Interviewer: The target is a pectinesterase inhibitor domain-containing protein from Eutrema salsugineum: MTFPMMIKVVLLSLLVLSNGADLYDRIKGECSLTDYQNTCLKCLASDPNSIYADHVGFVQIVIHCLESQLQNLTNNVTSISSRKNESVAIKKVLGDCNRGFSIAKSQLYEIKHSVIIRSYKKASGLVNTTLSYPLTCRDNLQKLNFKESPEVYDDISVYAQLSSVARTMIKRLEHFI

The starting minibinder is: DDDDDALTPHQRAAAYAFLDILLDMARNDDQKREFVRAMREVLDELAETDPALRDAVLRIFREVLDDNGVDFDEYFGRR

A model of the two together, with the target as the first chain:
Amino acid sequence: MTFPMMIKVVLLSLLVLSNGADLYDRIKGECSLTDYQNTCLKCLASDPNSIYADHVGFVQIVIHCLESQLQNLTNNVTSISSRKNESVAIKKVLGDCNRGFSIAKSQLYEIKHSVIIRSYKKASGLVNTTLSYPLTCRDNLQKLNFKESPEVYDDISVYAQLSSVARTMIKRLEHFI
Amino acid sequence: DDDDDALTPHQRAAAYAFLDILLDMARNDDQKREFVRAMREVLDELAETDPALRDAVLRIFREVLDDNGVDFDEYFGRR
């Protein structure tokens, strides 16, 4: 589903269906317990599956936002790496970043499965472990004083915020009756 | 006017907040144009099924755009 089509489906659901205010109250409530309420709200508001999601459904939506963020990071890093005037050292780090993003994407699949089978401590731990790949990319770019595309750092920061949101929501599932 | 509003104050506040969030997700002017275009299509559909609701939603949408510095008429052009 494309960005414009996704917006239309969410807008029609919010504005045409009588439960649009209830949906907003529900996602605000889910996000109010997180350290990154705005990032949480943007993630849940952008996904039409939020309309009927329970707590597990909201966790799966956040994991999908993490997957999308890794794809954005991969696309940005690939675009930068293809530029003619990038140094050899920066191109090497960007290549390493993309390899790490690929591994992280595979681990996000494992996190989704762990949530489905109710292995919430494993899922929470994997969220933290998976975060190491974007953070290592950030650290290595910082060591080279990479400043050409601040969007890469911003996208990694959003990934870290979404990881915190996911961890908070998964921990709530451990205590949810 | 307020007596004839299709939305309660709570519904209006939720709609404003949700539209504000969705607009804030747009990274550039092209995505803002896509947002406005998608909203125009929604309003056209509402005009056929619930014109009073369409008018209420349109007022909120204009407020969101105005508050975010987006010129409704510039982006809402006929295409």

All structures and binding outcomes here are computed, not measured.

Weaker or stronger: the binder with Gln31Arg and Glu34Gln, both in helix 2?

Designer: Neither old residue has known contacts, because the starting design, our baseline, cannot be placed reliably on the target. Predicted binding is about the same, and placement stays uncertain, so the baseline stands.

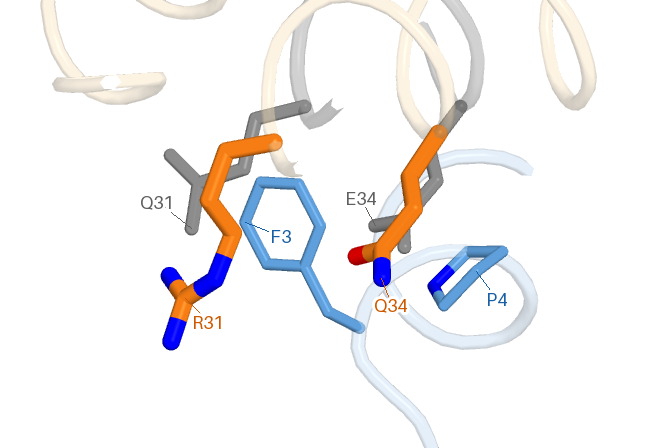
Gln31Arg and Glu34Gln with target Phe3 and Pro4, showing old side chains in gray, new ones in orange and target residues in blue. Throughout, dashed lines are the polar contacts of just the one model drawn; the description keeps to bonds found in a majority of the models.

Interviewer: Would Ala38Gly and Leu46Gln, also in helix 2, be worth keeping?

Designer: Not especially; predicted binding barely changes. There is still no dependable pose, and neither swap is kept.

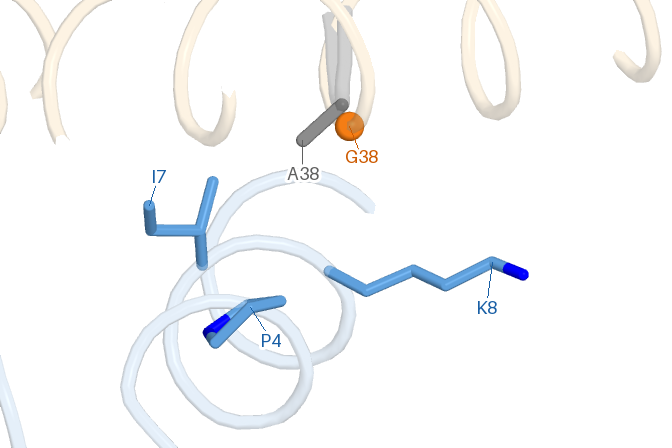
Ala38Gly with target Pro4, Ile7 and Lys8.

Interviewer: Is Phe18Arg, in helix 1, something I'd regret ordering?

Designer: Probably; modelled binding gets worse. A charge may be unwelcome at this hydrophobic position, though no reliable contacts confirm that.

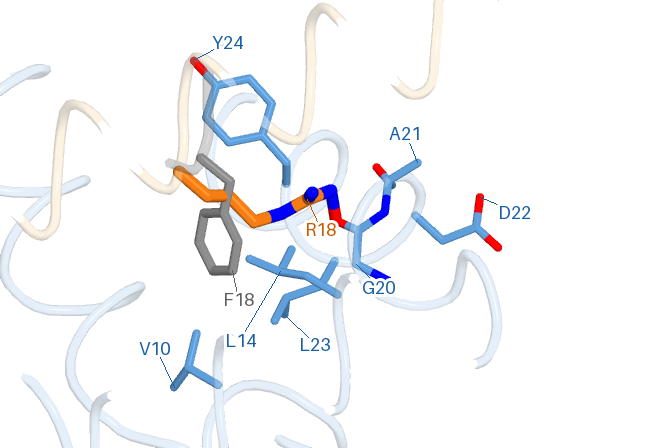
Phe18Arg with target Leu14, Leu23 and Tyr24.

Interviewer: Weaker or stronger with Gln31Val and Ala38Val in helix 2?

Designer: Weaker, by prediction. The pose remains unresolved, so contacts offer no explanation.

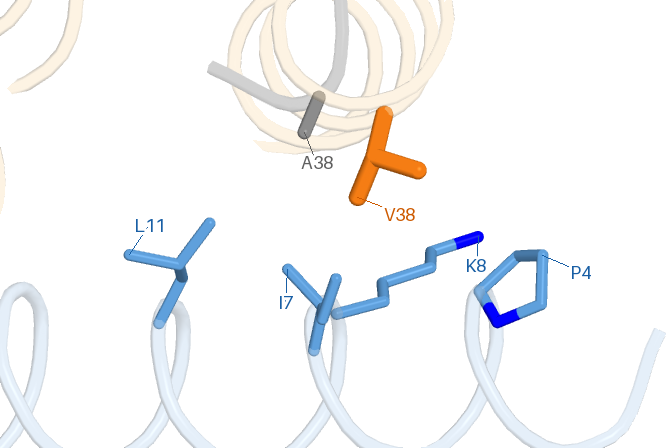
Ala38Val with target Ile7, Lys8 and Leu11.

Interviewer: Would Ala14Leu in helix 1 and Glu34Phe in helix 2 be worth adopting?

Designer: No, computed binding declines. Both add hydrophobic bulk without settling the binder into place.

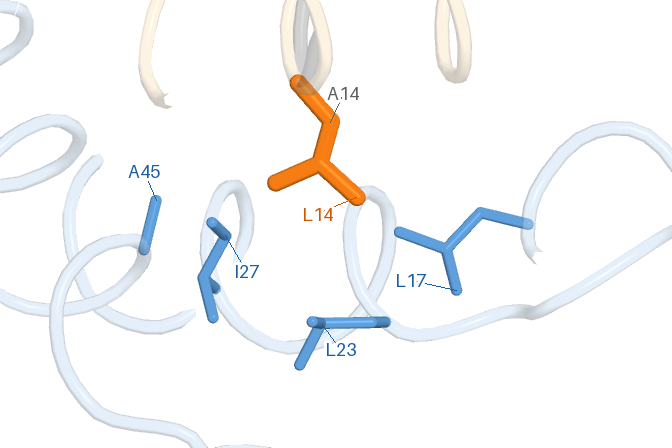
Ala14Leu with target Leu17, Leu23 and Ile27, the old binder overlaid on the new pose.

Interviewer: Would I regret ordering Ala17Leu in helix 1?

Designer: Probably; binding is expected to worsen. Without a trustworthy pose, I can't say why.

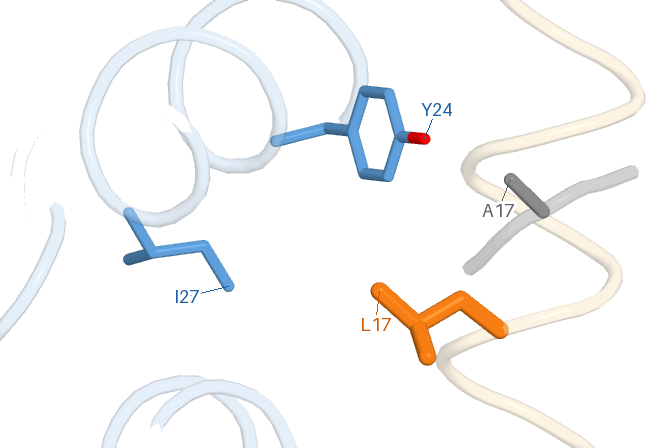
Ala17Leu with target Tyr24 and Ile27.

Interviewer: Weaker or stronger with Gln11Met in helix 1 and Gln31Phe in helix 2?

Designer: Predicted to be weaker. Two polar side chains become hydrophobic, and how the binder docks remains unclear.

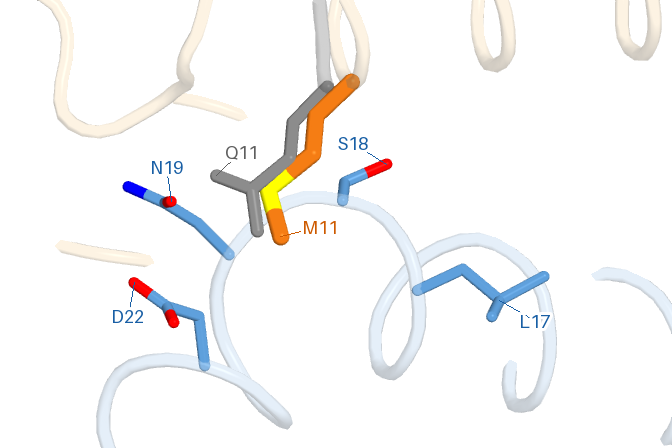
Gln11Met with target Leu17, Ser18 and Asn19, the old binder overlaid on the new pose.

Interviewer: Are Ala14Met in helix 1 and Val42Thr in helix 2 worth keeping?

Designer: No, modelled binding declines, again with no dependable contacts to interpret. The starting design remains the baseline.

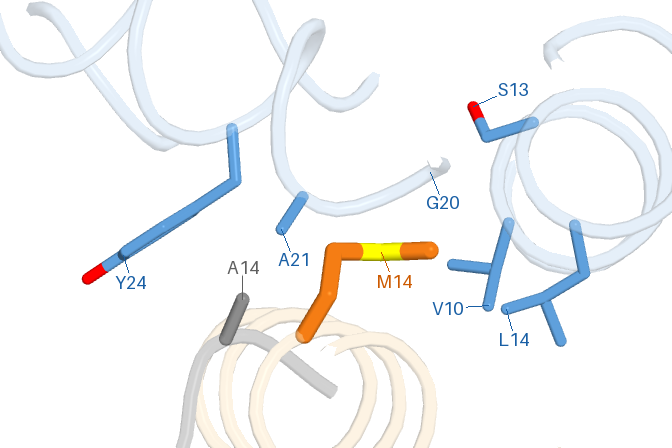
Ala14Met with target Gly20, Ala21 and Tyr24.

Interviewer: Would I regret Met25Val in helix 1 with Val57Asn in helix 3?

Designer: No, predicted binding improves, and a well-defined pose appears. Binder Val25 rests against target Lys42 and Ser46, while binder Asn57 touches target Leu15. The compact valine may fit better, or the asparagine may anchor helix 3; this trial cannot separate them. Both enter the baseline.

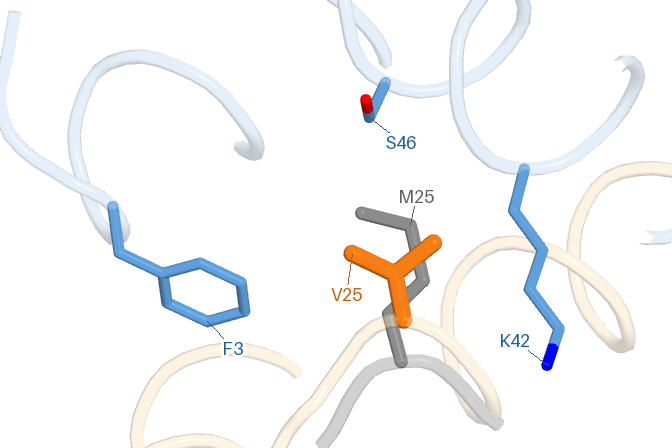
Met25Val with target Phe3, Lys42 and Ser46.

Interviewer: Weaker or stronger with Ala14Trp and Val42Ile?

Designer: In the baseline, binder Ala14 lies against target Ala21 and Tyr24, and binder Val42 against target Leu11, Leu12 and Leu15. Predicted binding is far weaker, and the pose becomes unreliable. Both side chains grow, so crowding is plausible.

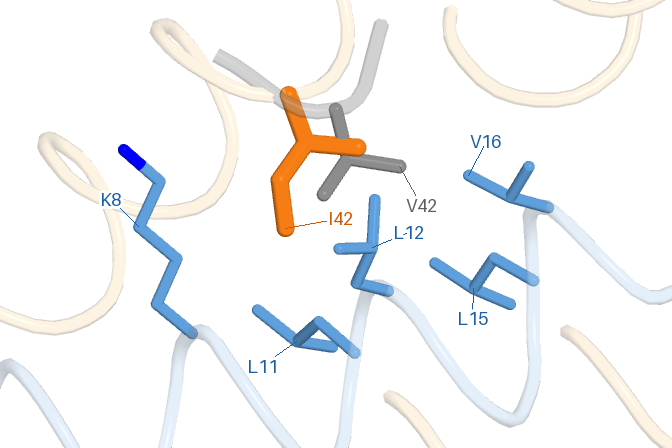
Val42Ile with target Leu11, Leu12 and Leu15.

Interviewer: If Phe18Met were adopted, would it be worth keeping?

Designer: The binder's phenylalanine contacts target Leu14, Leu23, Tyr24 and Ala45. Yes, computed binding improves. Methionine keeps those partners and adds target Ile27, while binder Leu22 gains target Ile7. A flexible, nonpolar chain probably suits this hydrophobic patch better than a rigid ring or the charged arginine tried earlier. It joins the baseline.

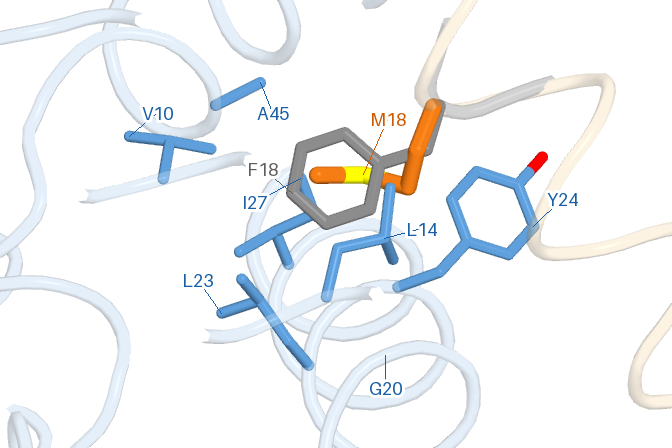
Phe18Met with target Leu14, Leu23, Tyr24, Ile27 and Ala45.

Interviewer: Would I regret ordering Gln31Arg and Glu34Gln on this baseline?

Designer: Binder Gln31 touches target Phe3, and binder Glu34 touches target Phe3 and Pro4. You probably would; predicted binding gets worse, although this pair makes little difference to the starting design. The new residues keep the same partners, so contacts don't explain the decline.

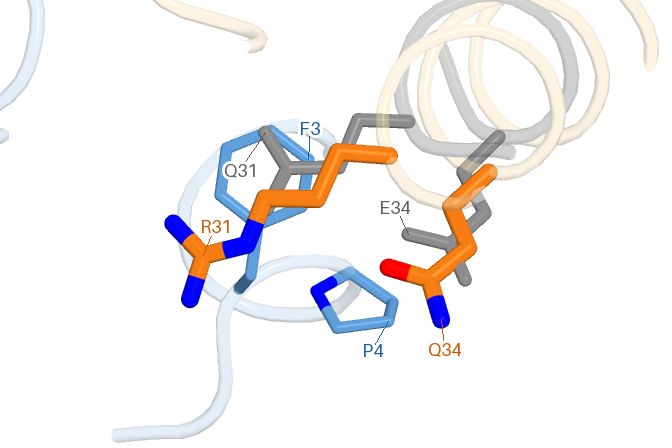
Gln31Arg and Glu34Gln with target Phe3 and Pro4.

Interviewer: Weaker or stronger with Leu19Lys and Leu22Phe, both in helix 1?

Designer: Binder Leu19 only grazes target Leu11, while binder Leu22 sits against target Ile7, Val10 and Ala45. Modelled binding is far weaker, and the binder no longer docks reliably. Lysine may bring a charge too near a hydrophobic surface, or the phenylalanine ring may not fit where leucine does.

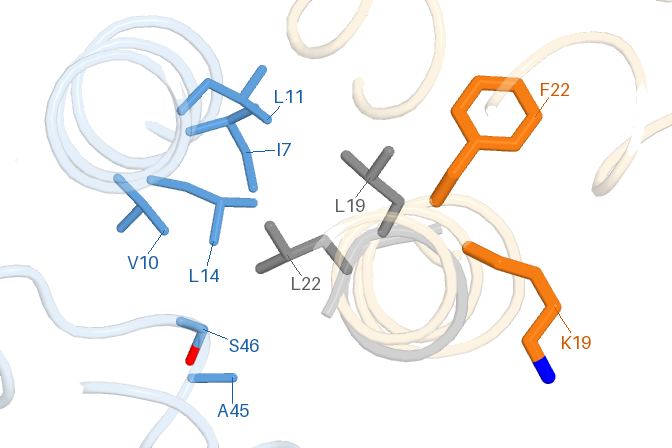
Leu19Lys and Leu22Phe with target Ile7, Val10, Leu11 and Ala45, the variant overlaid on the earlier design's pose.

Interviewer: Would His10Glu and Asp24Glu, also in helix 1, be worth keeping?

Designer: Binder His10 hydrogen-bonds to target Asp25, and binder Asp24 forms a salt bridge with target Lys42. No, predicted binding declines. Binder Glu10 has no consistent partner, and binder Glu24 touches that lysine without the bridge. The target's aspartate may repel the first glutamate, and the second may be too long to pair well. Either could be responsible.

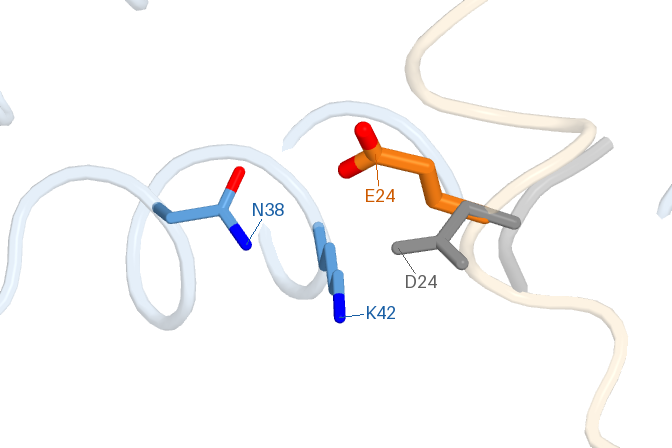
Asp24Glu with target Asn38 and Lys42.

Interviewer: Would I regret ordering Ala14Trp with Leu19Trp?

Designer: Binder Ala14 meets target Ala21 and Tyr24, and binder Leu19 brushes target Leu11. You probably would; computed binding gets far worse, and the pose turns uncertain. Both trials with tryptophan at binder position 14 end this way, which suggests too little room there, though neither isolates it.

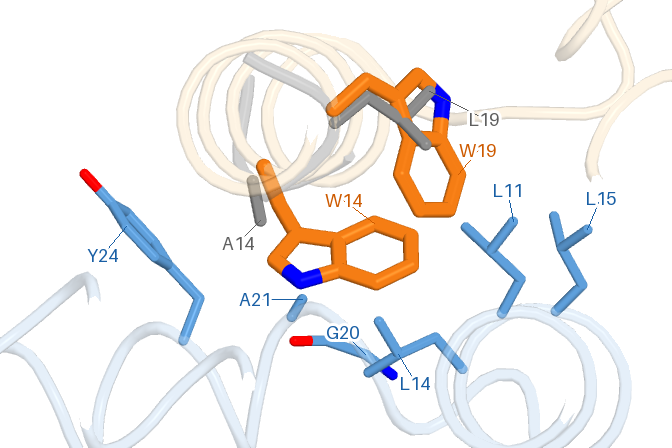
Ala14Trp and Leu19Trp with target Leu11, Leu15, Ala21 and Tyr24.

Interviewer: Weaker or stronger with Ala14Gly in helix 1 and Met39Ala in helix 2?

Designer: Binder Ala14 still lies against target Ala21 and Tyr24, and binder Met39 against target Leu11 and Leu15. Stronger, by prediction. Binder Gly14 just skims target Gly20 and Ala21, and binder Ala39 keeps only target Leu11.

Elsewhere, binder His10, Met18 and Ile21 gain target Ala21, Gly20 and Ala45, respectively, while binder Leu22, Ala38 and Val42 lose target Ile7, Lys8 and Leu11. Trimming the side chains may let helix 1 settle closer, though neither swap can take sole credit. Both join the baseline.

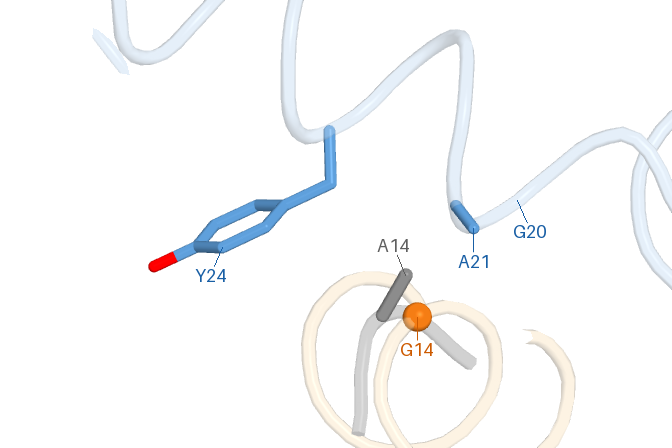
Ala14Gly with target Gly20, Ala21 and Tyr24.

Interviewer: If Ala17Gln and Glu34Gln were adopted, would they be worth keeping?

Designer: Binder Ala17 touches target Tyr24, and binder Glu34 touches target Phe3 and Pro4. Not especially; predicted binding barely changes. Both glutamines keep those partners, and binder Ala38 regains target Lys8. These positions may be exposed enough to tolerate an amide. The baseline stands.

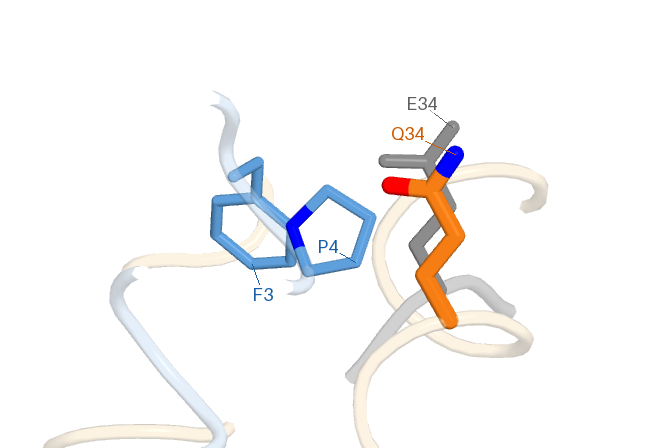
Glu34Gln with target Phe3 and Pro4.

Interviewer: Which design is best overall?

Designer: The one carrying Ala14Gly, Phe18Met, Met25Val, Met39Ala and Val57Asn. It is predicted to bind far better than the start, with a well-defined interface. Its sequence is: DDDDDALTPHQRAGAYAMLDILLDVARNDDQKREFVRAAREVLDELAETDPALRDANLRIFREVLDDNGVDFDEYFGRR

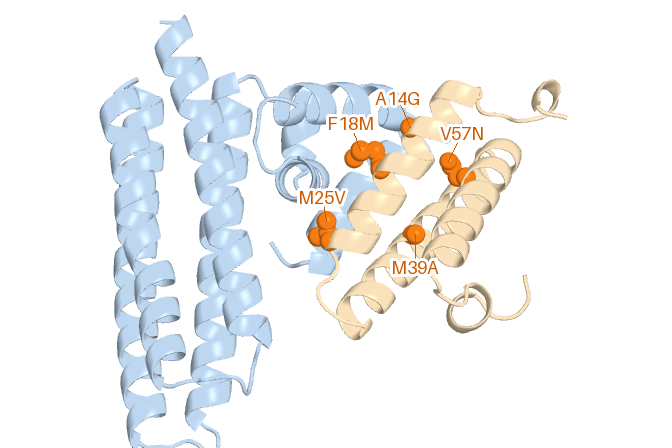
The whole final complex, with the target in pale blue, the binder in pale orange and side chains that differ from the start as orange spheres.

Interviewer: What does this target want from a binder?

Designer: The predictions favor a hydrophobic face with modestly sized side chains. On helix 1, flexible binder Met18 fits among target Leu14, Leu23, Tyr24 and Ile27, while binder Ile21, Leu22 and Val25 cover the area around target Lys42, Ala45 and Ser46. On helix 2, binder Phe35, Ala39, Val42 and Leu43 together cover target Ile7, Leu11, Leu12 and Leu15.

Polar partners surround that face. Binder Asp24 pairs with target Lys42, and binder Asn57 hydrogen-bonds to the backbone of target Leu15. Binder Glu41 and Glu45 form salt bridges with target Lys8, as binder Arg27 does with target Asp155, though no trial tests those three.

The predictions also favor keeping binder positions 14 and 39 small, and avoiding arginine at 18, charge or extra bulk at 19, a ring at 22, and glutamates at 10 and 24. Apart from position 18, those preferences come from paired swaps, so each remains an inference.